# Shaping a minibinder against NADH dehydrogenase

A tryptophan, the bulkiest of side chains, sits among leucines, tyrosines and acidic residues on a mostly helical face of NADH dehydrogenase (ubiquinone) from the PX clade. That face is the site for our 73-residue minibinder. All structures and outcomes here are computed, and none has experimental confirmation.

Target sequence: MAFRATQAVRMVVKKTSTGLVGLAVDVNARANFIALQKQILEKIKVIPDHAQYRKDVEAISGYRLKVATETEDEETIEDEINHGQLEELLVDGKNELKLIDKYAEWRLWEAVDELNKADPERQEA

Starting binder: GEEEEEEKELEKTVKKLMKKLRGKIDDKKVLYDRVMVGSIRIKLLKKEIPNFPKLLIKYIKKVAKELEEEEEQ

Co-folded model of the target and the binder:
């Protein structure tokens, strides 16, 4: 006679405000965050794999993708990453896409190589 | 002018990042890359600065030399 109430479609109550001016709640924050990390991990490939910036982006976005993929609860994701709300991390990731473009346009891995060669401590080593 | 003030702020940013990171990062290639990226994140994404890559390279060279000379005293 009793049946189990399946809550497969139950919505978890999400916050009504981020508390930050100009930053609205994203009701699909987790899904959008996962998609953004995948987009970052694809876009970074325009930068050579020996560039430290590429290594750093792959490490950070790879970790964030892993956490968000393995965890359904947005508050738990935010706590594990410990770098603000998902809506803030979405803004950060969109800005990272722009930074990737500039780093690649200016070929900054070459500038880093030249700075390293000209370093006073490494001159004539 | 506003351009001169923005350039001074860029040099200050480079110096702050270099001082913060050089004590934690032994590999100079890693250090310069992260100072460069950090400076872009702070300055470029807030404001567009003309000739930014040339200025950034100039200030990283200048600051690196200044900090090395201070250590030799």
């Amino acid at each position: 006679m009793a049946f189990r109430a399946t809550q497969a479609v139950r919505m978890v109550v999400k916050k009504t405000s981020t508390g930050l001016v100009g930053l609205a709640v994203d009701v699909n924050a987790r899904a959008n965050f996962i998609a953004l990390q995948k987009q970052i991990l694809e876009k970074i490939k325009v930068i050579p794999d020996h560039a430290q910036y590429r290594k750093d982006v792959e490490a950070i976005s790879g970790y964030r993708l892993k956490v968000a993929t393995e965890t359904e609860d947005e508050e738990t994701i935010e706590d594990e990453i410990n770098h603000g709300q998902l809506e803030e991390l979405l803004v950060d990731g969109k800005n990272e896409l722009k930074l990737i473009d500039k780093y690649a346009e200016w070929r900054l891995w070459e500038a880093v190589d030249e700075l390293n060669k000209a370093d006073p401590e490494r001159q004539e080593a | 002018g506003e351009e001169e003030e923005e350039e001074k702020e860029l040099e200050k940013t480079v110096k702050k990042l270099m001082k913060k990171l050089r004590g934690k990062i032994d590999d100079k290639k890693v250090l310069y890359d992260r100072v460069m990226v950090g400076s872009i994140r702070i300055k470029l994404l807030k404001k567009e600065i003309p000739n930014f890559p040339k200025l950034l390279i100039k200030y990283i060279k200048k600051v690196a030399k200044e900090l090395e000379e201070e250590e030799e005293q």

Each design changes the current lead, initially the starting binder, and is compared with it.

## 1. V37N+I40E

What V37N+I40E does, basically, is sharply reduce predicted binding. In the binder's second helix, Val37 rests against target Tyr53, Leu99 and Tyr103, and Ile40 against Leu99. The variant has no reliable pose, plausibly because polar groups are costly to bury on this greasy patch.

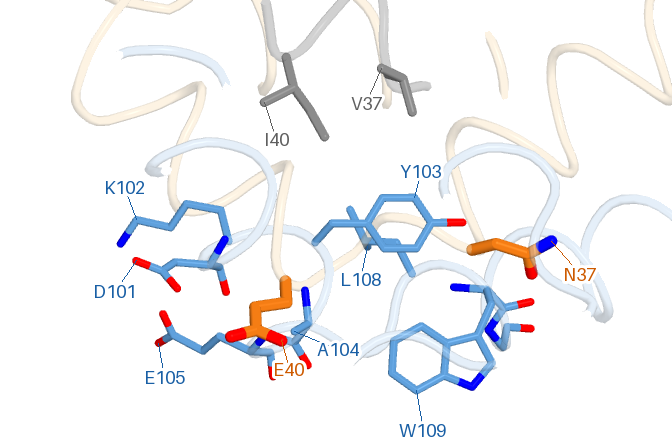
V37N+I40E overlaid on the earlier pose near target Lys102, Tyr103 and Leu108, with old side chains gray, new ones orange and target residues blue. Here and below, any dashes link polar atoms that lie close in one sampled model; a bond that most other predictions lack is treated as absent in the text.

## 2. Y32M+P53I

In a word, the prediction for Y32M+P53I is worse, and by far. Binder Tyr32 lies against target Leu115 and Asn116 and hydrogen-bonds to Asp119, while Pro53, in the third helix, touches target Trp106. No convincing complex emerges. Methionine lacks tyrosine's hydroxyl, but either change could be responsible.

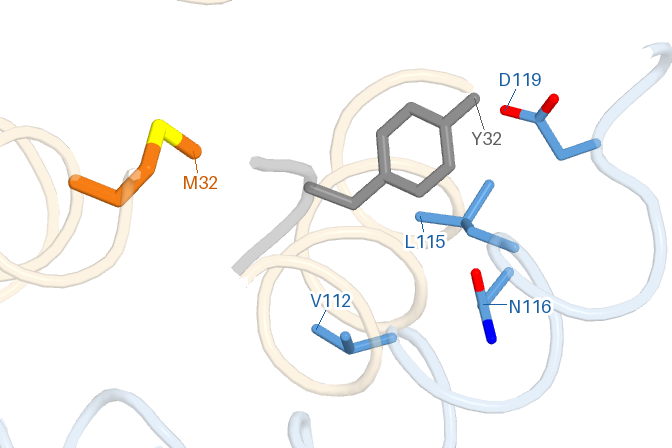
Y32M overlaid on the earlier pose beside target Leu115, Asn116 and Asp119.

## 3. I60S+K61H

The I60S+K61H change is predicted to be neutral for binding. Both third-helix positions meet target Leu115. Histidine keeps that contact and the small serine only grazes it, suggesting that bulk at 60 is dispensable.

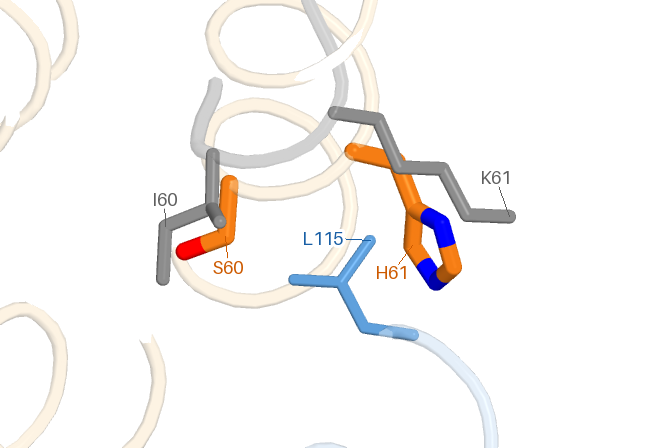
I60S+K61H beside target Leu115.

## 4. K28L+K29E

What K28L+K29E does is cut predicted binding severely. Binder Lys28 and Lys29 form salt bridges with target Glu121 and Asp113, respectively. Removing both positive charges and adding a negative one probably suits this acidic stretch poorly, and the binder's placement becomes uncertain.

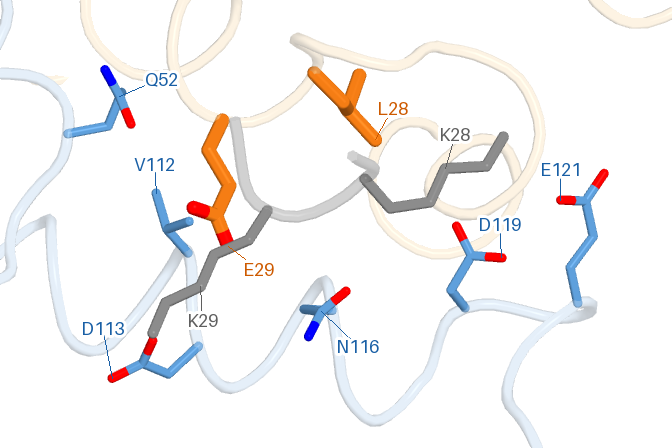
K28L+K29E overlaid on the earlier pose near target Asp113, Asp119 and Glu121.

## 5. K28H+K29F

Summed up briefly, K28H+K29F is predicted to be much worse. Again there is no dependable pose. No acid is added this time, so losing the lysines' salt bridges may be damaging enough, though their separate contributions remain unknown.

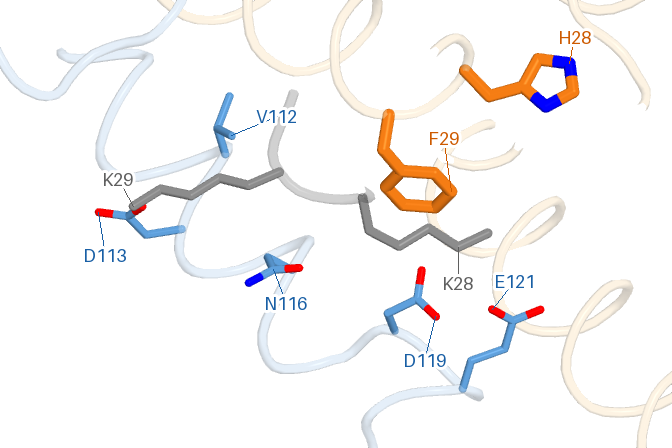
K28H+K29F overlaid on the earlier pose near target Asp113, Asn116 and Glu121.

## 6. R34I+P53L

The R34I+P53L change badly hurts predicted binding. Isoleucine cannot reproduce the salt bridge from binder Arg34 to target Asp56, and leucine replaces the proline beside target Trp106. Without a credible pose, the two effects cannot be separated.

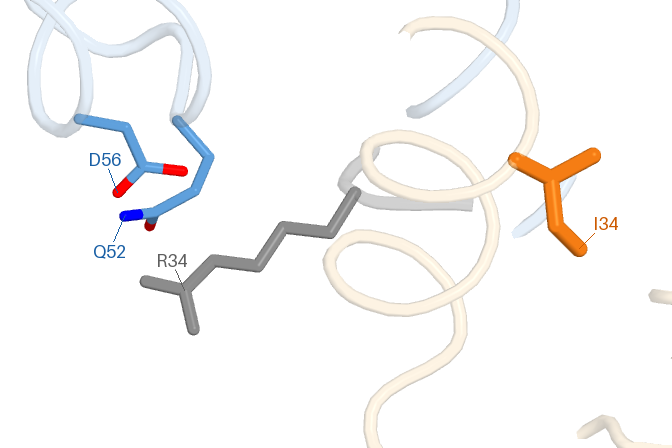
R34I overlaid on the earlier pose beside target Gln52 and Asp56.

## 7. I57A+E68A

Basically, I57A+E68A leaves predicted binding as it was. In the third helix, shrinking Ile57 gives up target Ala111 and most contact with Leu115. Ala68 touches target Pro120 and removes a negative charge near Glu121. Salt bridges also appear from binder Arg22 to target Glu121 and binder Glu48 to target Lys102, so gains may offset losses.

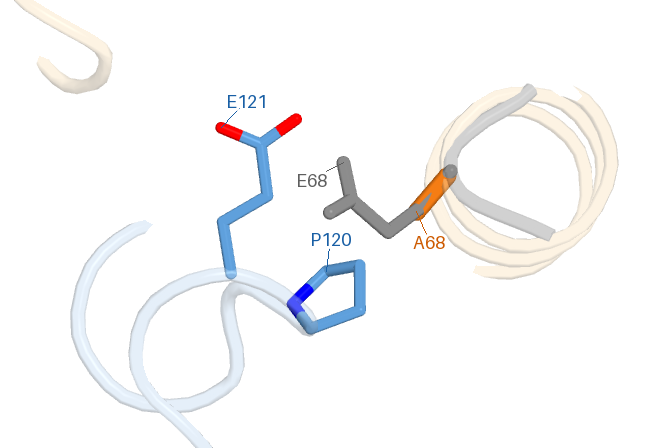
E68A beside target Pro120 and Glu121.

## 8. M36V+P53L

The verdict on M36V+P53L is far worse predicted binding, with no trustworthy pose. Binder Met36 reaches from the second helix to target Leu108, Ala111 and Val112. Valine may be too short, but P53L also appears in design 6 and is equally suspect.

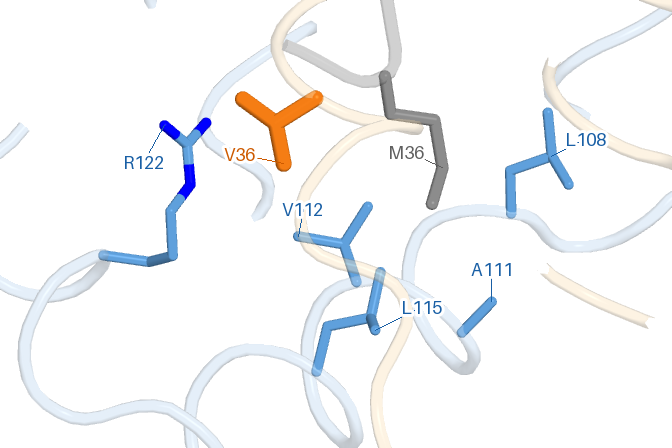
M36V beside target Leu108, Ala111, Val112 and Leu115.

## 9. V30I+R34Y

The V30I+R34Y change greatly hurts predicted binding. Binder Ile30 touches target Gln52 as valine does. Tyr34 also meets Gln52, but trades arginine's salt bridge to target Asp56 for a hydrogen bond. The missing charge is the likelier cause.

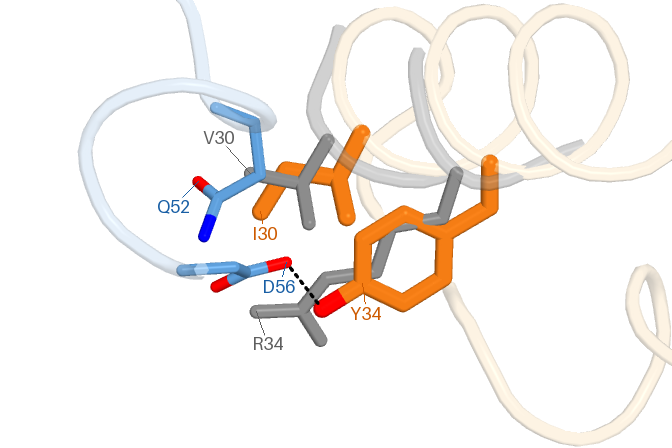
V30I+R34Y beside target Gln52 and Asp56.

## 10. M36I+P53K

What M36I+P53K does is boost predicted binding. Binder Ile36 keeps target Leu108 and exchanges Ala111 and Val112 for Leu115. Lys53 retains contact with target Trp106, adds Leu108 and hydrogen-bonds to the Trp106 backbone. Lysine offers a long carbon chain with a donor at its tip, which proline, isoleucine and leucine lack. That may explain the gain, although neither change is tested alone. This design becomes the current lead.

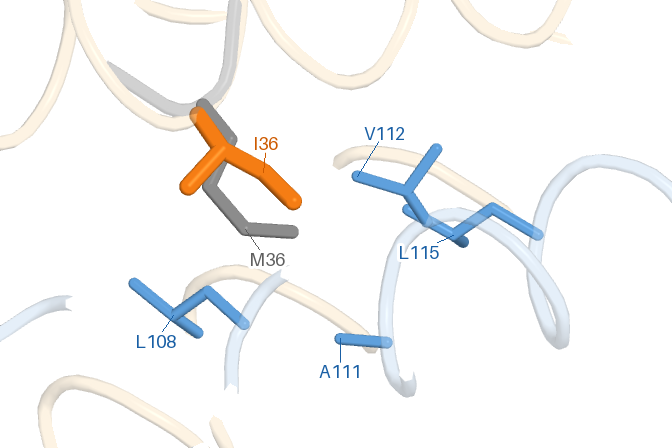
M36I beside target Leu108, Ala111, Val112 and Leu115.

## 11. L44M+L45G

In a word, L44M+L45G is predicted to be better. In the binder loop after the second helix, Leu44 touches target Lys102 and Trp106, whereas Met44 lies against Asn95 and Leu99. Gly45 gives up leucine's contact with Asn95. Glycine's flexibility may let the loop settle, but the contacts alone do not explain the gain. Both changes join the current lead.

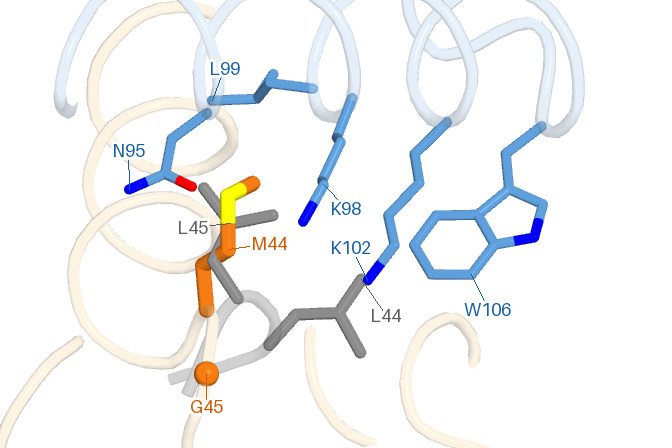
L44M+L45G near target Asn95, Leu99, Lys102 and Trp106.

## 12. V30L+M44Q

The V30L+M44Q change is neutral for predicted binding. Binder Leu30 still touches target Gln52. Gln44 loses target Leu99 but hydrogen-bonds to the Asn95 backbone, perhaps an even trade.

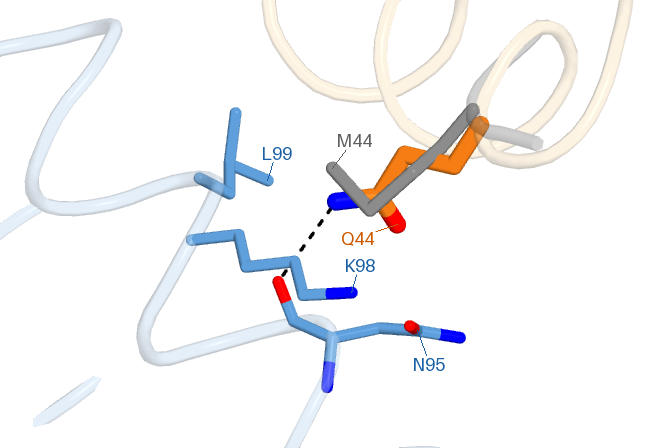
M44Q near target Asn95, Lys98 and Leu99.

## 13. R41L+I60L

What R41L+I60L does is greatly reduce predicted binding. Binder Arg41, late in the second helix, pairs with target Glu96 and lies against Leu99; leucine merely brushes Asn95. Leu60 keeps target Leu115, but the binder shifts, and its Lys28 loses salt bridges to target Asp119 and Glu121. Since position 60 tolerates serine, losing arginine seems the likelier trigger.

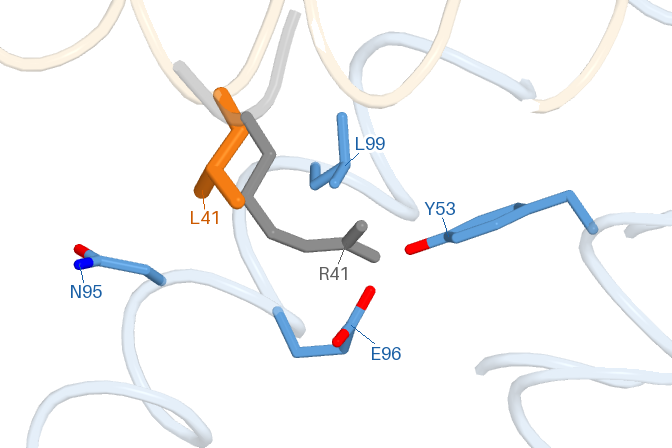
R41L near target Asn95, Glu96 and Leu99.

## 14. R34K+M44Q

If I had to sum up the prediction for R34K+M44Q, it would be neutral. Binder Lys34 preserves the salt bridge to target Asp56, and Gln44 again bonds to the target's Asn95 backbone. Alongside designs 6 and 9, this suggests that positive charge is what matters at 34.

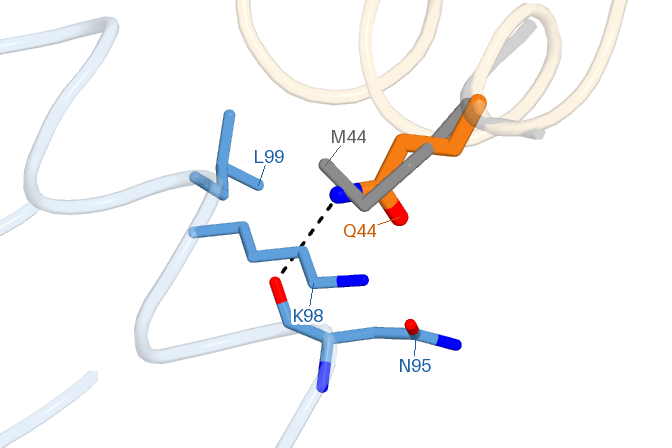
M44Q beside target Asn95, Lys98 and Leu99.

## 15. M44L+I60V

The M44L+I60V change makes little difference to predicted binding. Binder Leu44 touches target Asn95, Lys98 and Lys102 while losing Leu99, and Val60 keeps target Leu115. Leucine's harmless return hints that design 11's gain does not depend on methionine.

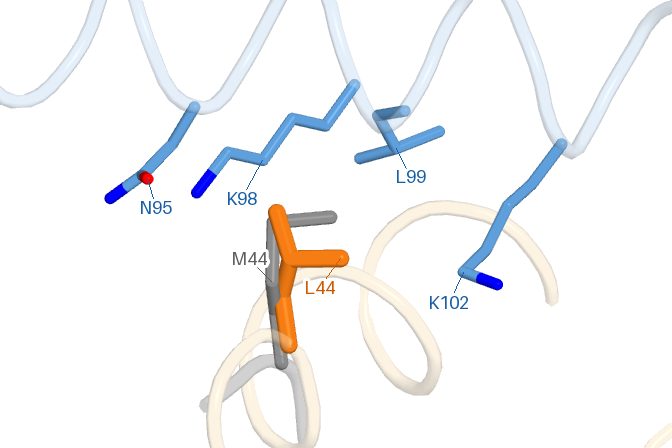
M44L near target Asn95, Lys98, Leu99 and Lys102.

## 16. R41K+E68I

Essentially, R41K+E68I leaves predicted binding unchanged. Binder Lys41 keeps both the salt bridge to target Glu96 and the Leu99 contact, supporting a role for charge here. Ile68 still touches target Pro120 and Glu121, and removing the like-charge pairing brings no evident benefit.

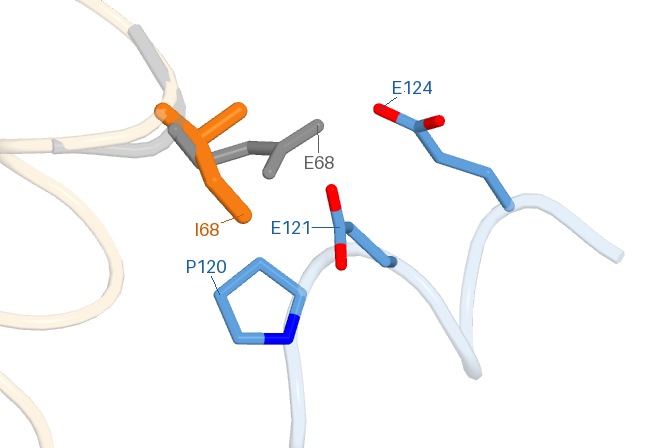
E68I near target Pro120, Glu121 and Glu124.

## 17. K28Y+D33H

In short, K28Y+D33H is predicted to be far worse. Binder Tyr28 touches target Arg122 in place of lysine's salt bridges to Asp119 and Glu121. His33 gains a hydrogen bond to target Asp56 but loses aspartate's bonds to Tyr103 and the Tyr53 backbone. Binder Lys29 also parts from target Asp113. These polar losses probably outweigh the new contacts.

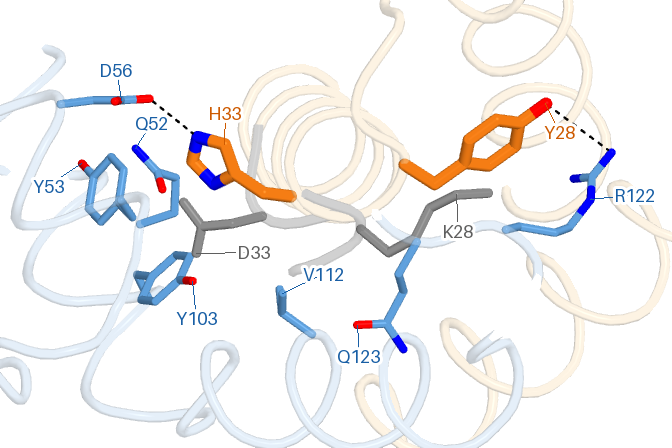
K28Y+D33H near target Tyr53, Asp56, Tyr103 and Arg122.

## The resulting binder

Design 11 is the best overall, carrying M36I+P53K+L44M+L45G. Its interface is confidently modelled, and it is predicted to bind far better than the starting binder.

Final sequence: GEEEEEEKELEKTVKKLMKKLRGKIDDKKVLYDRVIVGSIRIKMGKKEIPNFKKLLIKYIKKVAKELEEEEEQ

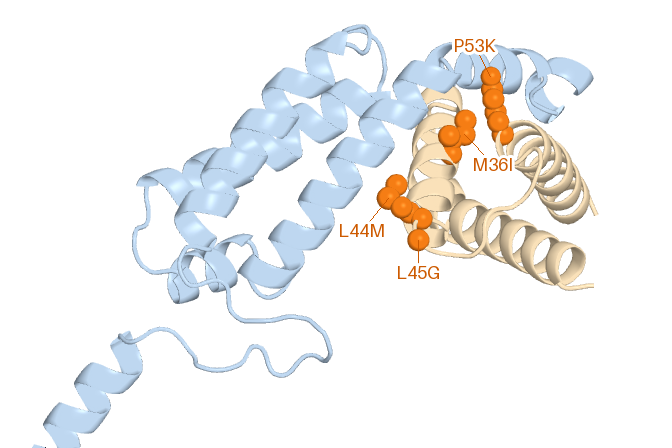
The final complex, with the target pale blue, the binder pale orange and side chains that differ from the start as orange spheres.

## What this target wants

The predictions favor a hydrophobic center bordered by positive charges, though paired changes make each position's role an inference. Binder Ile36, Val37 and Ile40 cover target Leu99, Tyr103, Trp106, Leu108 and Leu115. Binder Lys28 and Lys29 meet target Asp119, Glu121 and Asp113, while lysine or arginine at 34 and 41 pairs with target Asp56 and Glu96.

They also favor keeping the hydrogen bonds of binder Tyr32 and Asp33, placing lysine at 53 to reach the target's Trp106 backbone, and retaining the loop with Gly45. Binder positions 30, 44, 57, 60, 61 and 68 appear more forgiving. The changes to avoid, on these predictions, are removing those positive charges, making 37 and 40 polar, and putting leucine or isoleucine at 53.